# What makes a better binder for a GAF domain-containing protein?

Target, GAF domain-containing protein: MHDELPSGIQEMIDGLRLNTSSDFCGLACLNGTMLRWKYTSGASNERVKRMEMRPGQDLVGTALRTGRTARSDAQSTGEHTPGRCPLMLAERLVSAIAVPVFQEGSVPGAVLLVGSRLPCTFSPDMVRQTEQVALHLQPKVFG

Starting nanobody: QVQLQESGGGLVQPGGSLRLSCAASGTSVNPVKMGWYRQAPGKERELVASIFLTTLIKYAESVEGRFTISRDNVKNTLYLQMNSLKPEDTAMYYCRDKDSGSWGQGTQVTVSS

Predicted structure:
């Protein structure tokens, strides 16, 4: 009998979406200068996994550039709120957080995104849970 | 390495209650999957309850409805509330970080009249 708790990358992505009651969760991996969404949960169209794009000044690009969690929700303050990334537009996500996933040397090599199709505020607990999963994904993604 | 320390075991009469705690400490990686296991004398260690983050929970059939697993991610502490205890619940109870495979040293629960 298999362990019913999430254990692989896809299972962790699915588990995080369910645990946060979010509409979408995905992991985008950097290959050279291009990002591709390799793992998704709650996608309305599986074609999003074929999207390749350069990180911009959007939510995902901000997380990669700063090495810190970036958010686009009702609680975004302090600095300019990043715009929606192409994945968010394609999946009609209006609120999201993006958490960097680090490779060796504390360099971001992937981004974990959790998003909602309705305006919402991601609580500190939801942000912490997403960051916990991002840490556990590091060896699975880059090892 | 994650270090795990259980507490809260003891001797209790049938129908009684106990609350086990498991404090997690160590390096910066916080466990995502944790569980409680138990081992009675002469038996194999078995899963009692497991938890992914704070809300995705699974129980062994023999304890469902009587035991409740929970965790506090701020304190890095895993709990097992055990109600309506029976003699067959007598065992050494272990906390496990299911991501690393690390085990605590165990805490004894004894249910007898």
């Amino acid at each position: 009998m298999h362990d019913e708790l999430p254990s692989g990358i896809q299972e962790m992505i699915d588990g995080l979406r369910l645990n946060t009651s979010s509409d979408f969760c995905g992991l985008a991996c950097l290959n050279g200068t291009m990002l591709r969404w390799k793992y998704t949960s709650g996608a309305s169209n599986e074609r999003v996994k074929r999207m390749e794009m350069r990180p911009g000044q959007d939510l995902v690009g901000t997380a990669l550039r700063t090495g810190r969690t970036a958010r686009s929700d009702a609680q975004s303050t302090g600095e300019h709120t990043p715009g929606r990334c192409p994945l968010m537009l394609a999946e009609r996500l209006v609120s999201a957080i993006a958490v960097p996933v680090f490779q060796e040397g504390s360099v971001p090599g992937a981004v974990l995104l959790v998003g909602s199709r309705l305006p919402c505020t991601f609580s500190p607990d939801m942000v912490r849970q997403t960051e916990q999963v991002a840490l556990h994904l590091q060896p699975k993604v880059f090892g | 390495q994650v270090q795990l320390q259980e507490s809260g075991g003891g001797l209790v009469q049938p129908g009684g209650s106990l609350r086990l705690s498991c404090a997690a400490s160590g390096t910066s990686v916080n466990p995502v999957k944790m569980g409680w296991y138990r081992q009675a004398p002469g038996k194999e260690r078995e899963l009692v309850a497991s938890i992914f983050l704070t809300t995705l929970i699974k129980y062994a059939e023999s304890v469902e409805g009587r035991f409740t697993i929970s965790r506090d991610n701020v304190k890095n502490t895993l709990y097992l509330q055990m109600n309506s205890l029976k003699p067959e619940d007598t065992a050494m109870y272990y906390c496990r970080d299911k991501d690393s495979g690390s085990w605590g040293q165990g805490t004894q629960v004894t249910v007898s009249s």

Every structure and every verdict on binding below was computed, not measured: each came from a predicted complex and how favorable its interface looked. Residues are numbered sequentially along each chain as shown.

## 1. N30E/V32Y/F52Y

The first candidate made three swaps in the nanobody. Asn30, in CDR1, only brushed the target's Gln132 and His136. Val32, also in CDR1, packed against those same two residues. Phe52, in CDR2, sat against the target's Pro6 and Gly15.

Computed for N30E/V32Y/F52Y: weaker binding to the target. The starting design stayed the incumbent. The model could not place the new side chains reliably, so there are no new contacts to read. Both tyrosines are larger than the residues they replaced and add a polar hydroxyl, which may suit these greasy contacts poorly, but the three swaps can't be separated.

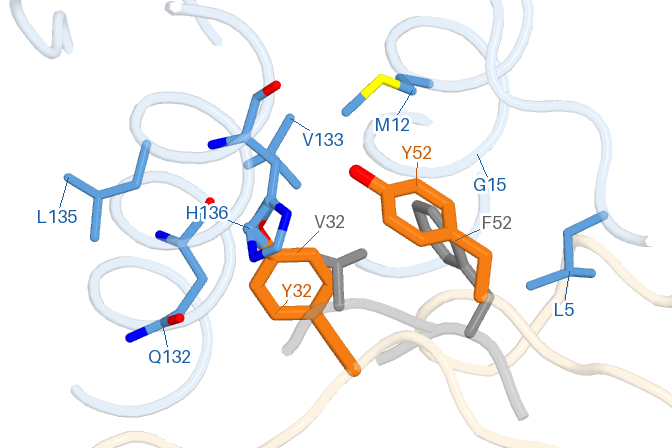
Close-up of F52Y and V32Y near the target's Met12, Gly15, Gln132 and His136, with the old side chains in gray, the new ones in orange and the target's residues in blue. Here and below, any dashes link polar atoms that lie close in one sampled model; the description keeps to bonds found in a majority of the models.

## 2. L53Q

This candidate changed one residue. Leu53, in CDR2, packed on the target's Asn19, Gln129 and Val133, and glutamine is of similar size but polar.

Against the target, the L53Q variant was predicted to perform far worse than the incumbent, which was kept. The predicted complex was too uncertain to show where Gln53 would go. A likely reason is polarity: glutamine gives up the greasy surface that leucine offered to Val133.

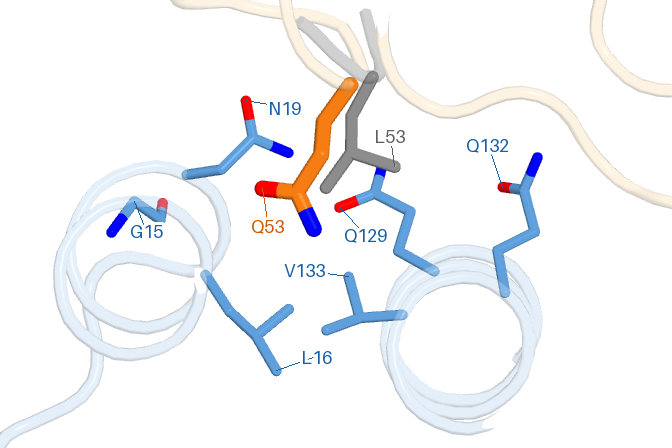
Close-up of L53Q, the variant laid onto the earlier design's pose, near the target's Asn19, Gln129 and Val133.

## 3. V32A/L53Y

Two positions already seen came up again, with different replacements. Val32 still packed on the target's Gln132 and His136, and Leu53 on Asn19, Gln129 and Val133. Alanine is smaller than valine, while tyrosine is bulkier than leucine and aromatic.

Tried V32A/L53Y; binding to the target drops, per the model, and the incumbent stood. Once more the pose was too doubtful to yield contacts. Either change of size could have disturbed the packing, and nothing here says which mattered more.

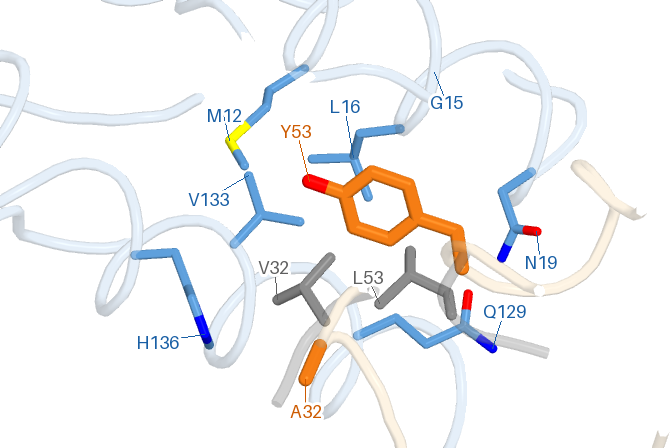
Close-up of L53Y and V32A, the variant laid onto the earlier design's pose, near the target's Asn19, Gln129, Val133 and His136.

## 4. Y59L

Tyr59 lies at the end of CDR2 and made no lasting contact with the target. The swap replaced its aromatic ring with leucine's smaller, purely greasy side chain.

Y59L in the binder was predicted to be a better binder than the incumbent, and it became the new one. Leu59 merely grazed the target's Met1. That is thin evidence for a gain, so the contacts don't really explain it.

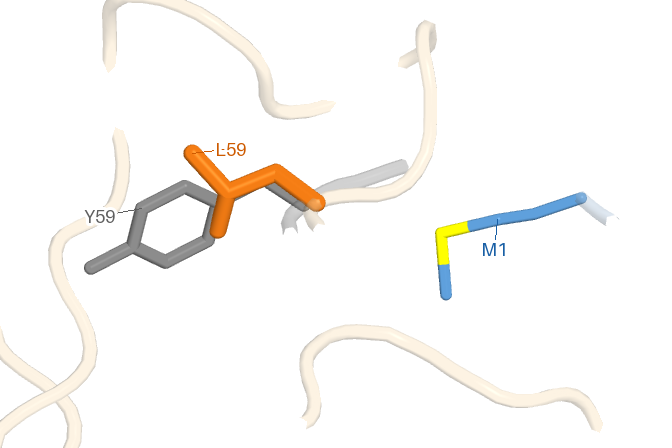
Close-up of Y59L beside the target's Met1.

## 5. L59F

The same position was tested again, now from the new incumbent. Leu59, with its faint touch on the target's Met1, became phenylalanine, which restored an aromatic ring without tyrosine's hydroxyl.

Benchmarked against the incumbent, the L59F variant ranked lower for predicted binding, and leucine was kept. Phe59 found no stable partner on the target, and elsewhere Thr54 lost its hydrogen bond to the target's Gln129. Together with the previous candidate, this suggests that an aromatic side chain is less welcome at 59 than an aliphatic one.

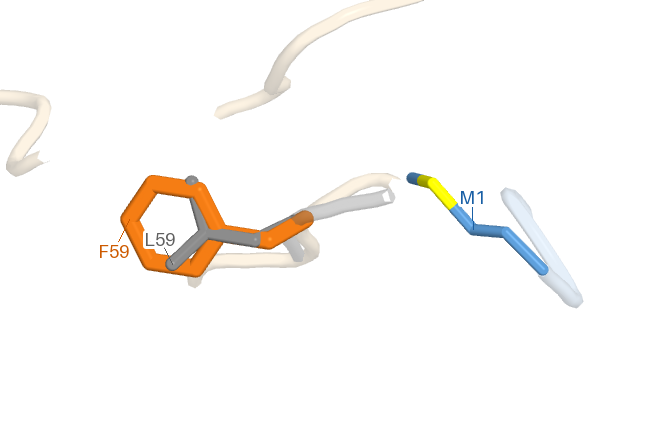
Close-up of L59F beside the target's Met1.

## 6. K33I/L56K/K98S

Three swaps came together. In CDR1, Lys33 packed on the target's Leu5, and its side chain hydrogen-bonded to the backbone of Pro6. In CDR2, Leu56 packed on Gly15. In CDR3, Lys98 formed a salt bridge with Asp3 and packed on Leu5.

For K33I/L56K/K98S, predicted binding to the target is lower, so the incumbent remained. The pose shifted. Ile33 rested on the target's Leu5 and Pro6, Ser98 kept only the contact with Leu5, and Lys56 had no firm partner. Tyr37, Glu44 and Phe52 picked up contacts with Leu5, His2 and Leu16, but Phe52 left Pro6, Leu53 left Val133 and Thr54 lost its hydrogen bond to Gln129. Uncharged serine cannot replace the salt bridge to Asp3, which may have contributed, though the swaps were not tested apart.

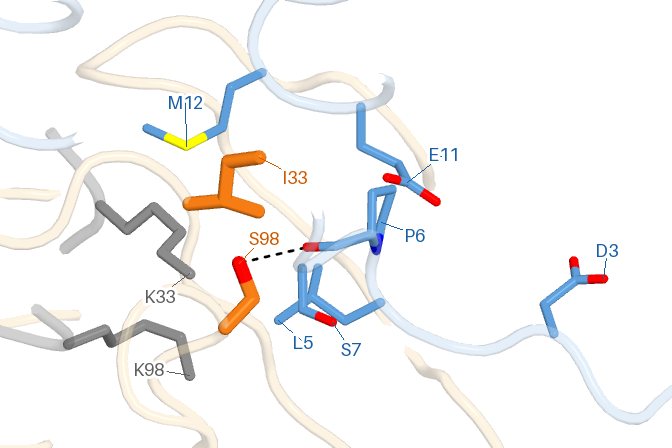
Close-up of K33I and K98S near the target's Asp3, Leu5, Pro6 and Ser7.

## 7. V32I/S50A/F52L

All three of these residues touched the target. Val32 packed on Gln132, Val133 and His136, Ser50 on Leu5, and Phe52 on Pro6, Met12 and Gly15. The replacements were modest: a slightly larger aliphatic, a serine without its hydroxyl, and a leucine for the aromatic ring.

Computed for V32I/S50A/F52L: far weaker binding to the target. The incumbent held its place. The model gave no dependable position for any of the three. Losing the broad aromatic face of Phe52 is one plausible cause, but the other two swaps may share the blame.

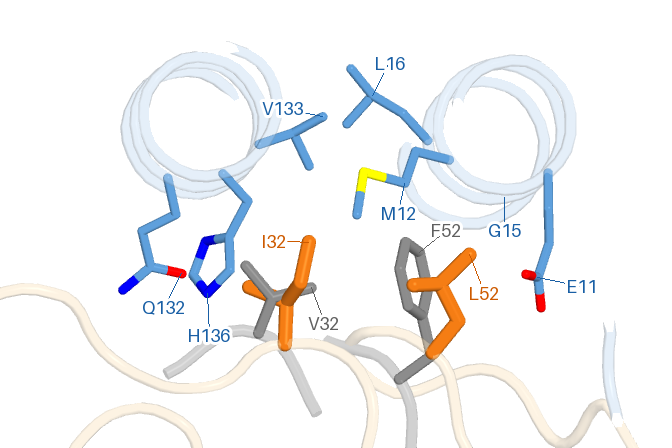
Close-up of F52L and V32I near the target's Met12, Gly15, Val133 and His136.

## 8. N30Q/T54W

Asn30 now made a hydrogen bond from its backbone to the target's His136. Thr54 was tied to Asn19 through both backbone and side chain, and its side chain also hydrogen-bonded to Gln129. The swaps lengthened the first side chain and put a large aromatic in place of the second.

Against the target, the N30Q/T54W variant was predicted to perform far worse than the incumbent, which carried on. No trustworthy contacts emerged. Tryptophan is much bulkier than threonine and lacks its hydroxyl, so it probably fits this polar spot badly, although N30Q was changed alongside it.

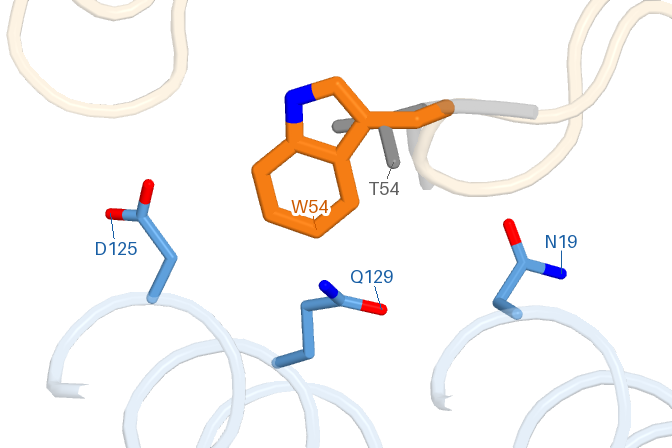
Close-up of T54W near the target's Asn19, Asp125 and Gln129.

## 9. K33Y/K98S/G101K

Lys33 packed on the target's Leu5 and hydrogen-bonded to the backbone of Pro6. Lys98 held its salt bridge with Asp3 and its contact with Leu5. Gly101, in CDR3, had no settled contact. K98S had been seen before, but here it came with tyrosine at 33.

Tried K33Y/K98S/G101K; binding to the target rises, per the model, and this became the incumbent. Tyr33 packed on the target's Pro6 and Met12, Ser98 moved to Ser7, and Lys101 stayed without a partner. The side chains of Asn30 and Tyr37 gained hydrogen bonds to the backbones of Gln132 and Leu5, and Val32 reached Met12. In exchange, Val32 left Gln132, Ser50 left Leu5 and Phe52 left Pro6. An aromatic ring at 33 seems a good match for Pro6 and Met12, but the gain belongs to the set.

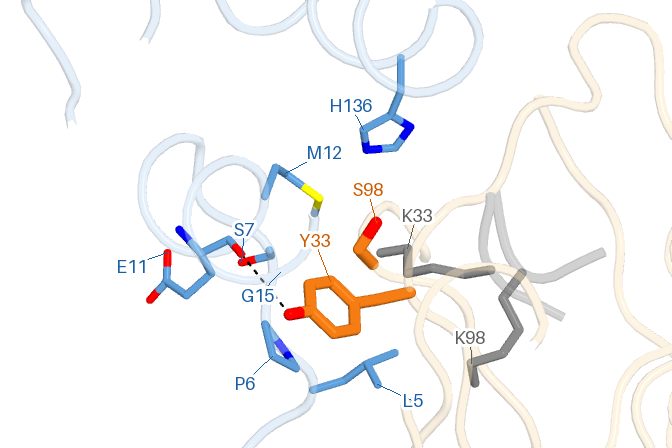
Close-up of K33Y and K98S near the target's Pro6, Ser7 and Met12.

## 10. T55S/L59I

Both swaps were small and both sat in CDR2. Thr55 hydrogen-bonded to the target's Asn19, and Leu59 no longer had any lasting contact.

T55S/L59I in the binder was predicted to be a better binder than the incumbent, and it took over. Ser55 kept the hydrogen bond to Asn19, as might be expected of a residue that retains the hydroxyl, and Ile59 still touched nothing firmly. Nearby, Leu56 now packed on Asn19, while Asn30 lost its side chain's bond to the backbone of Gln132. These small changes don't clearly account for the gain.

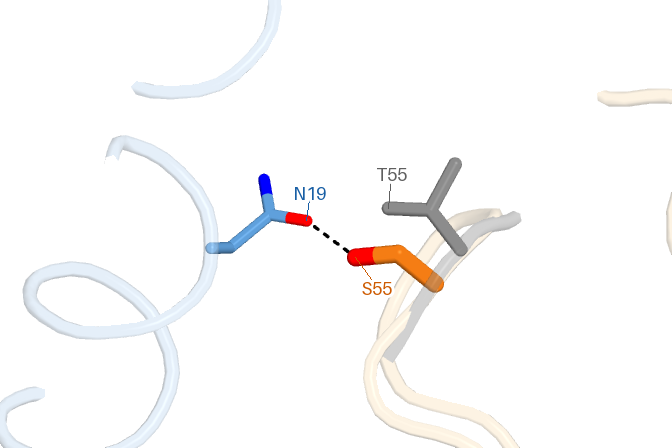
Close-up of T55S beside the target's Asn19.

## 11. F52S/D97N

By now Phe52 packed on the target's Met12, Gly15, Leu16 and Asn19. Asp97, in CDR3, only skimmed Leu5. One swap replaced the ring with a tiny polar side chain, and the other removed a negative charge.

Benchmarked against the incumbent, the F52S/D97N variant ranked far lower for predicted binding and was dropped. Its pose was too unsure to interpret. Serine is far too small to cover what phenylalanine covered, which is a likely factor, but D97N cannot be cleared.

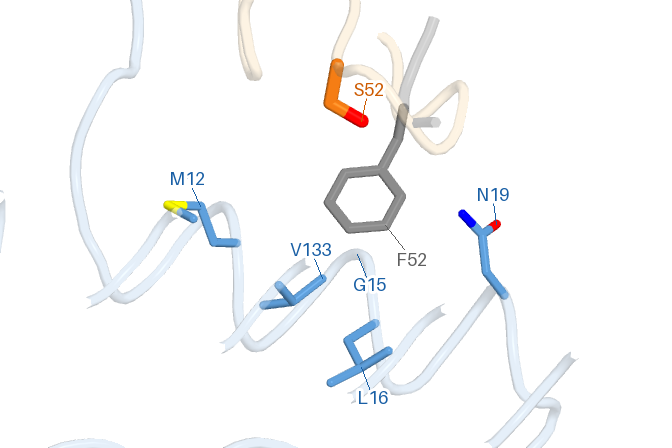
Close-up of F52S near the target's Met12, Gly15, Leu16 and Asn19.

## 12. F52L/R96L

Phe52 was swapped again, this time for leucine, which is greasy but not aromatic. With it went Arg96, in CDR3, which lightly touched the target's Leu5.

For F52L/R96L, predicted binding to the target is far lower, and the incumbent stayed. The new side chains had no reliable placement. Leucine keeps the greasy character but not the ring, so the aromatic surface may be what counts at 52. The loss of arginine's charge is a rival explanation.

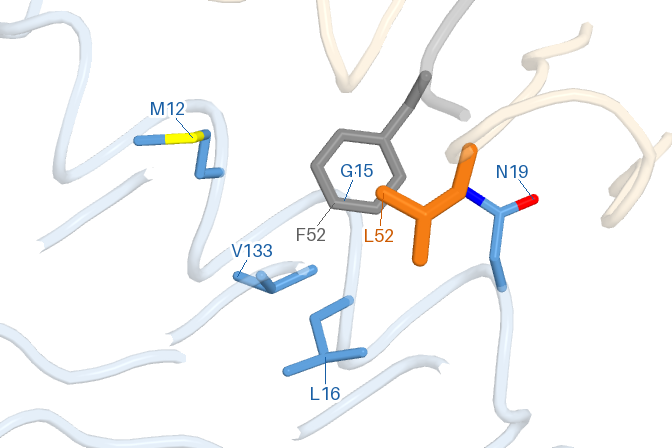
Close-up of F52L near the target's Met12, Gly15, Leu16 and Asn19.

## 13. P31R/F52Y/T54Q

Pro31, in CDR1, made a backbone hydrogen bond to the target's Gln132. Phe52 kept its packing on Met12, Gly15, Leu16 and Asn19, and Thr54 now just grazed Gln129. The swaps brought in a long positive charge, a hydroxyl on the ring, and a longer polar side chain.

Computed for P31R/F52Y/T54Q: far weaker binding to the target, so nothing was carried forward. The model did not settle on an arrangement. Tyrosine keeps the ring, so if F52Y played a part, its added polar group is the natural suspect.

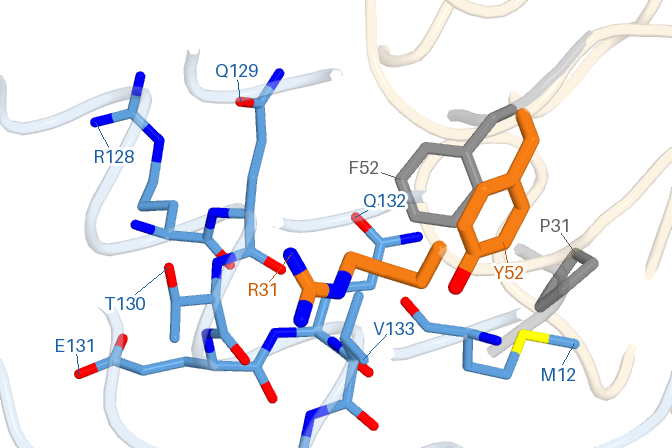
Close-up of F52Y and P31R, the variant laid onto the earlier design's pose, near the target's Met12, Arg128, Gln129 and Gln132.

## 14. L53R/L56K

Two leucines in CDR2 were exchanged for positively charged residues. Leu53 packed on the target's Gln129 and Gln132, and Leu56 on Gly15, Leu18 and Asn19.

Against the target, the L53R/L56K variant was predicted to perform far worse than the incumbent, which was retained. No contacts could be assigned with any certainty. Placing charge where greasy side chains had packed is a probable cause, with the two positions left unresolved.

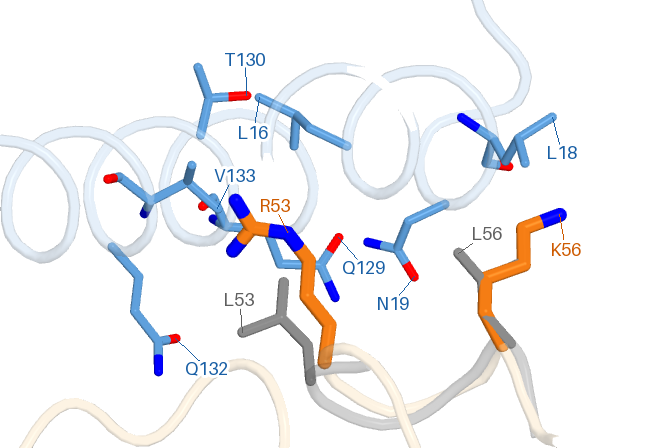
Close-up of L56K and L53R, the variant laid onto the earlier design's pose, near the target's Leu18, Asn19, Gln129 and Gln132.

## 15. P31F

Pro31 was changed alone here. Its contribution was the backbone hydrogen bond to the target's Gln132, and phenylalanine is larger and aromatic.

Tried P31F; binding to the target drops sharply, per the model, and proline was kept. Phe31 packed on the target's Asp125, Arg128 and Gln129, in a different overall pose. The bulky ring probably favored that other arrangement at the expense of the original one.

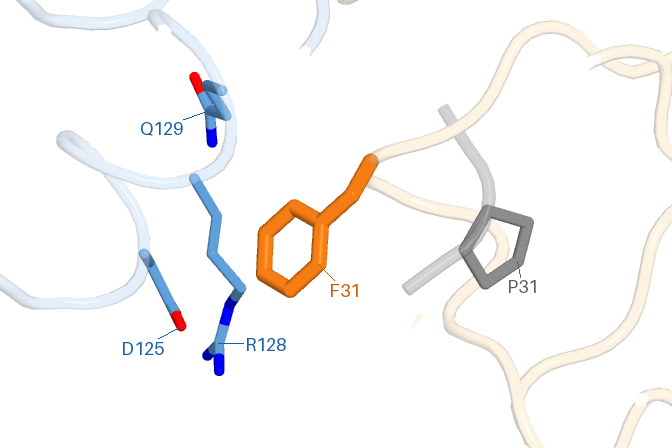
Close-up of P31F, the old binder laid onto the new pose, near the target's Asp125, Arg128 and Gln129.

## 16. L53A

Leu53 was shortened to alanine, with nothing else changed. It had packed on the target's Gln129 and Gln132.

L53A in the binder was predicted to be a far poorer binder than the incumbent, which stayed in place. Ala53 barely reached the same two residues, and Leu56 lost its packing on Gly15, Leu18 and Asn19. Val32 regained Gln132, and the side chain of Tyr33 hydrogen-bonded to the backbone of Glu11, yet neither made up the difference. Alanine is probably just too small here.

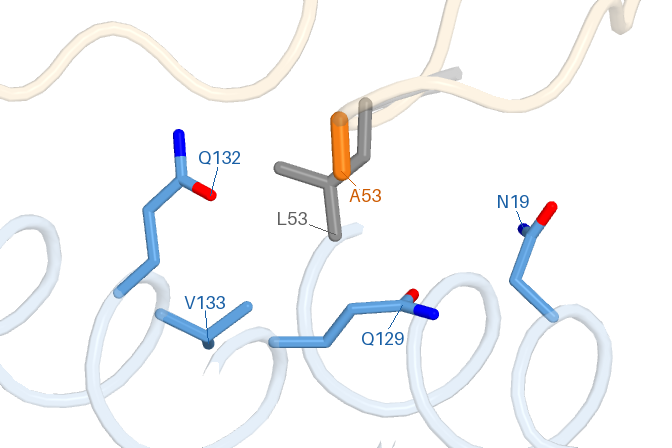
Close-up of L53A near the target's Asn19, Gln129, Gln132 and Val133.

## 17. D97P

Asp97, which only skimmed the target's Leu5, was replaced by proline on its own.

Benchmarked against the incumbent, the D97P variant ranked far lower for predicted binding, and aspartate remained. Pro97 made no firm contact. The backbone hydrogen bonds from Asn30 to His136 and from Pro31 to Gln132 disappeared, as did the packing of Leu56 on Asn19. Since Asp97 touched so little, its value probably lies in supporting the rest of the interface.

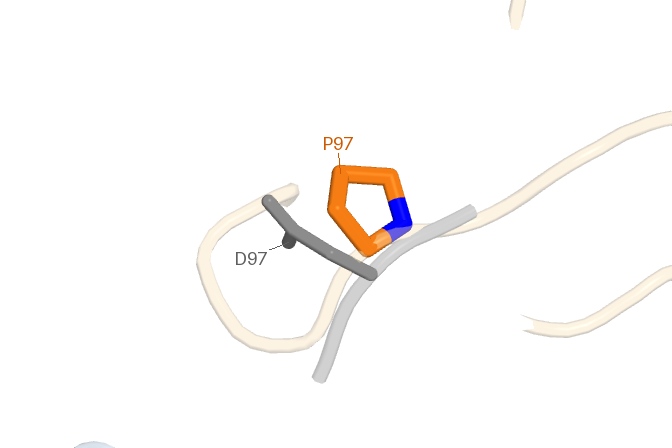
Close-up of D97P, the old binder laid onto the new pose, with no target residue close enough to be drawn.

## 18. Y33L/T54S/D97M

Tyr33 packed on the target's Pro6 and Met12, Thr54 grazed Gln129, and Asp97 skimmed Leu5. The swaps removed an aromatic ring, trimmed a methyl group and replaced a charge with a greasy side chain.

For Y33L/T54S/D97M, predicted binding to the target is far lower, and the incumbent stood. The pose shifted: Leu33 packed on the target's Leu5 and Ser7, Ser54 brushed Asn19, and Met97 had no steady contact. Pro31 lost its backbone bond to Gln132, and Val32 its packing on Met12 and Val133. Losing the ring at 33 and the charge at 97 both fit the drop, but they were not separated.

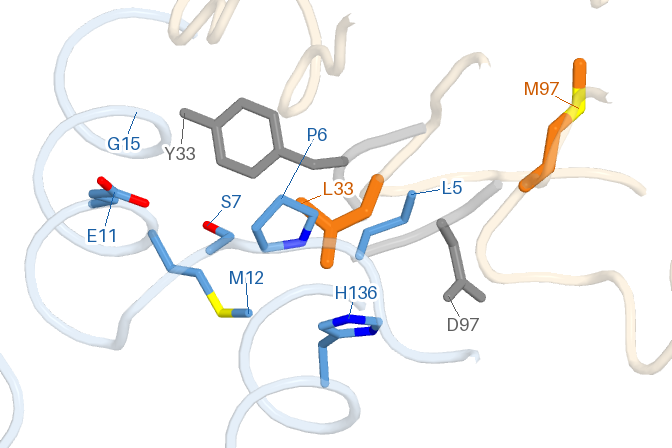
Close-up of Y33L and D97M near the target's Leu5, Pro6, Ser7 and Met12.

## The final design

The best design overall was the T55S/L59I candidate, which also carried K33Y, K98S and G101K. It was predicted to bind far better than the starting nanobody, though its modelled interface is only moderately certain.

Final nanobody: QVQLQESGGGLVQPGGSLRLSCAASGTSVNPVYMGWYRQAPGKERELVASIFLTSLIKIAESVEGRFTISRDNVKNTLYLQMNSLKPEDTAMYYCRDSDSKSWGQGTQVTVSS

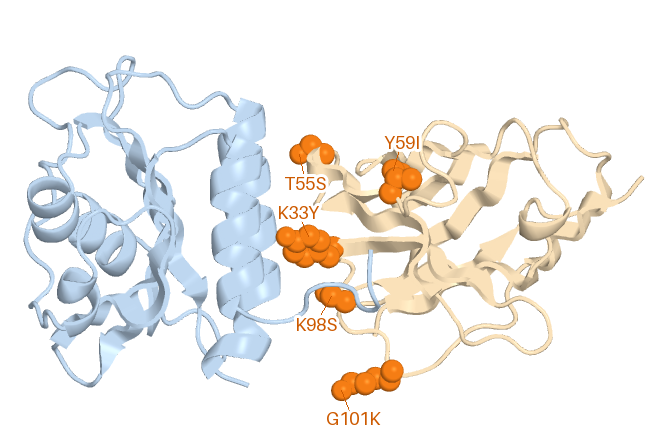
The whole final complex, with the target in pale blue, the binder in pale orange and the side chains that differ from the start as orange spheres.

## What this target wants from a binder

The predictions favor a greasy CDR2 surface against the target's helices. Leucine at 53 has the clearest support: glutamine and alanine each failed alone, and tyrosine and arginine failed in company. Phenylalanine at 52 looks just as important, since tyrosine, leucine and serine all came with losses, though never as lone swaps. Leucine at 56 packs well in the final model, and both sets that put lysine there lost.

In CDR1, keep proline at 31, where phenylalanine alone was costly. Valine at 32 is the safer choice, because larger and smaller replacements both appeared only in losing sets. Tyrosine at 33 suits the target's Pro6 and Met12, while isoleucine and leucine there belonged to losing sets.

Around the target's Asn19, a small hydroxyl residue at 55 keeps a hydrogen bond. Threonine at 54 is best left alone, with the caveat that its replacements were always tested with others. At 59, an aliphatic residue is favored over an aromatic one, for reasons the contacts don't show.

In CDR3, aspartate at 97 deserves protection despite its slight contact, as proline alone did heavy damage. Serine at 98 is acceptable alongside tyrosine at 33, even though it gives up a salt bridge with Asp3. Above all, the predictions advise against putting polar or charged side chains where the CDR2 leucines pack, and against trimming Leu53.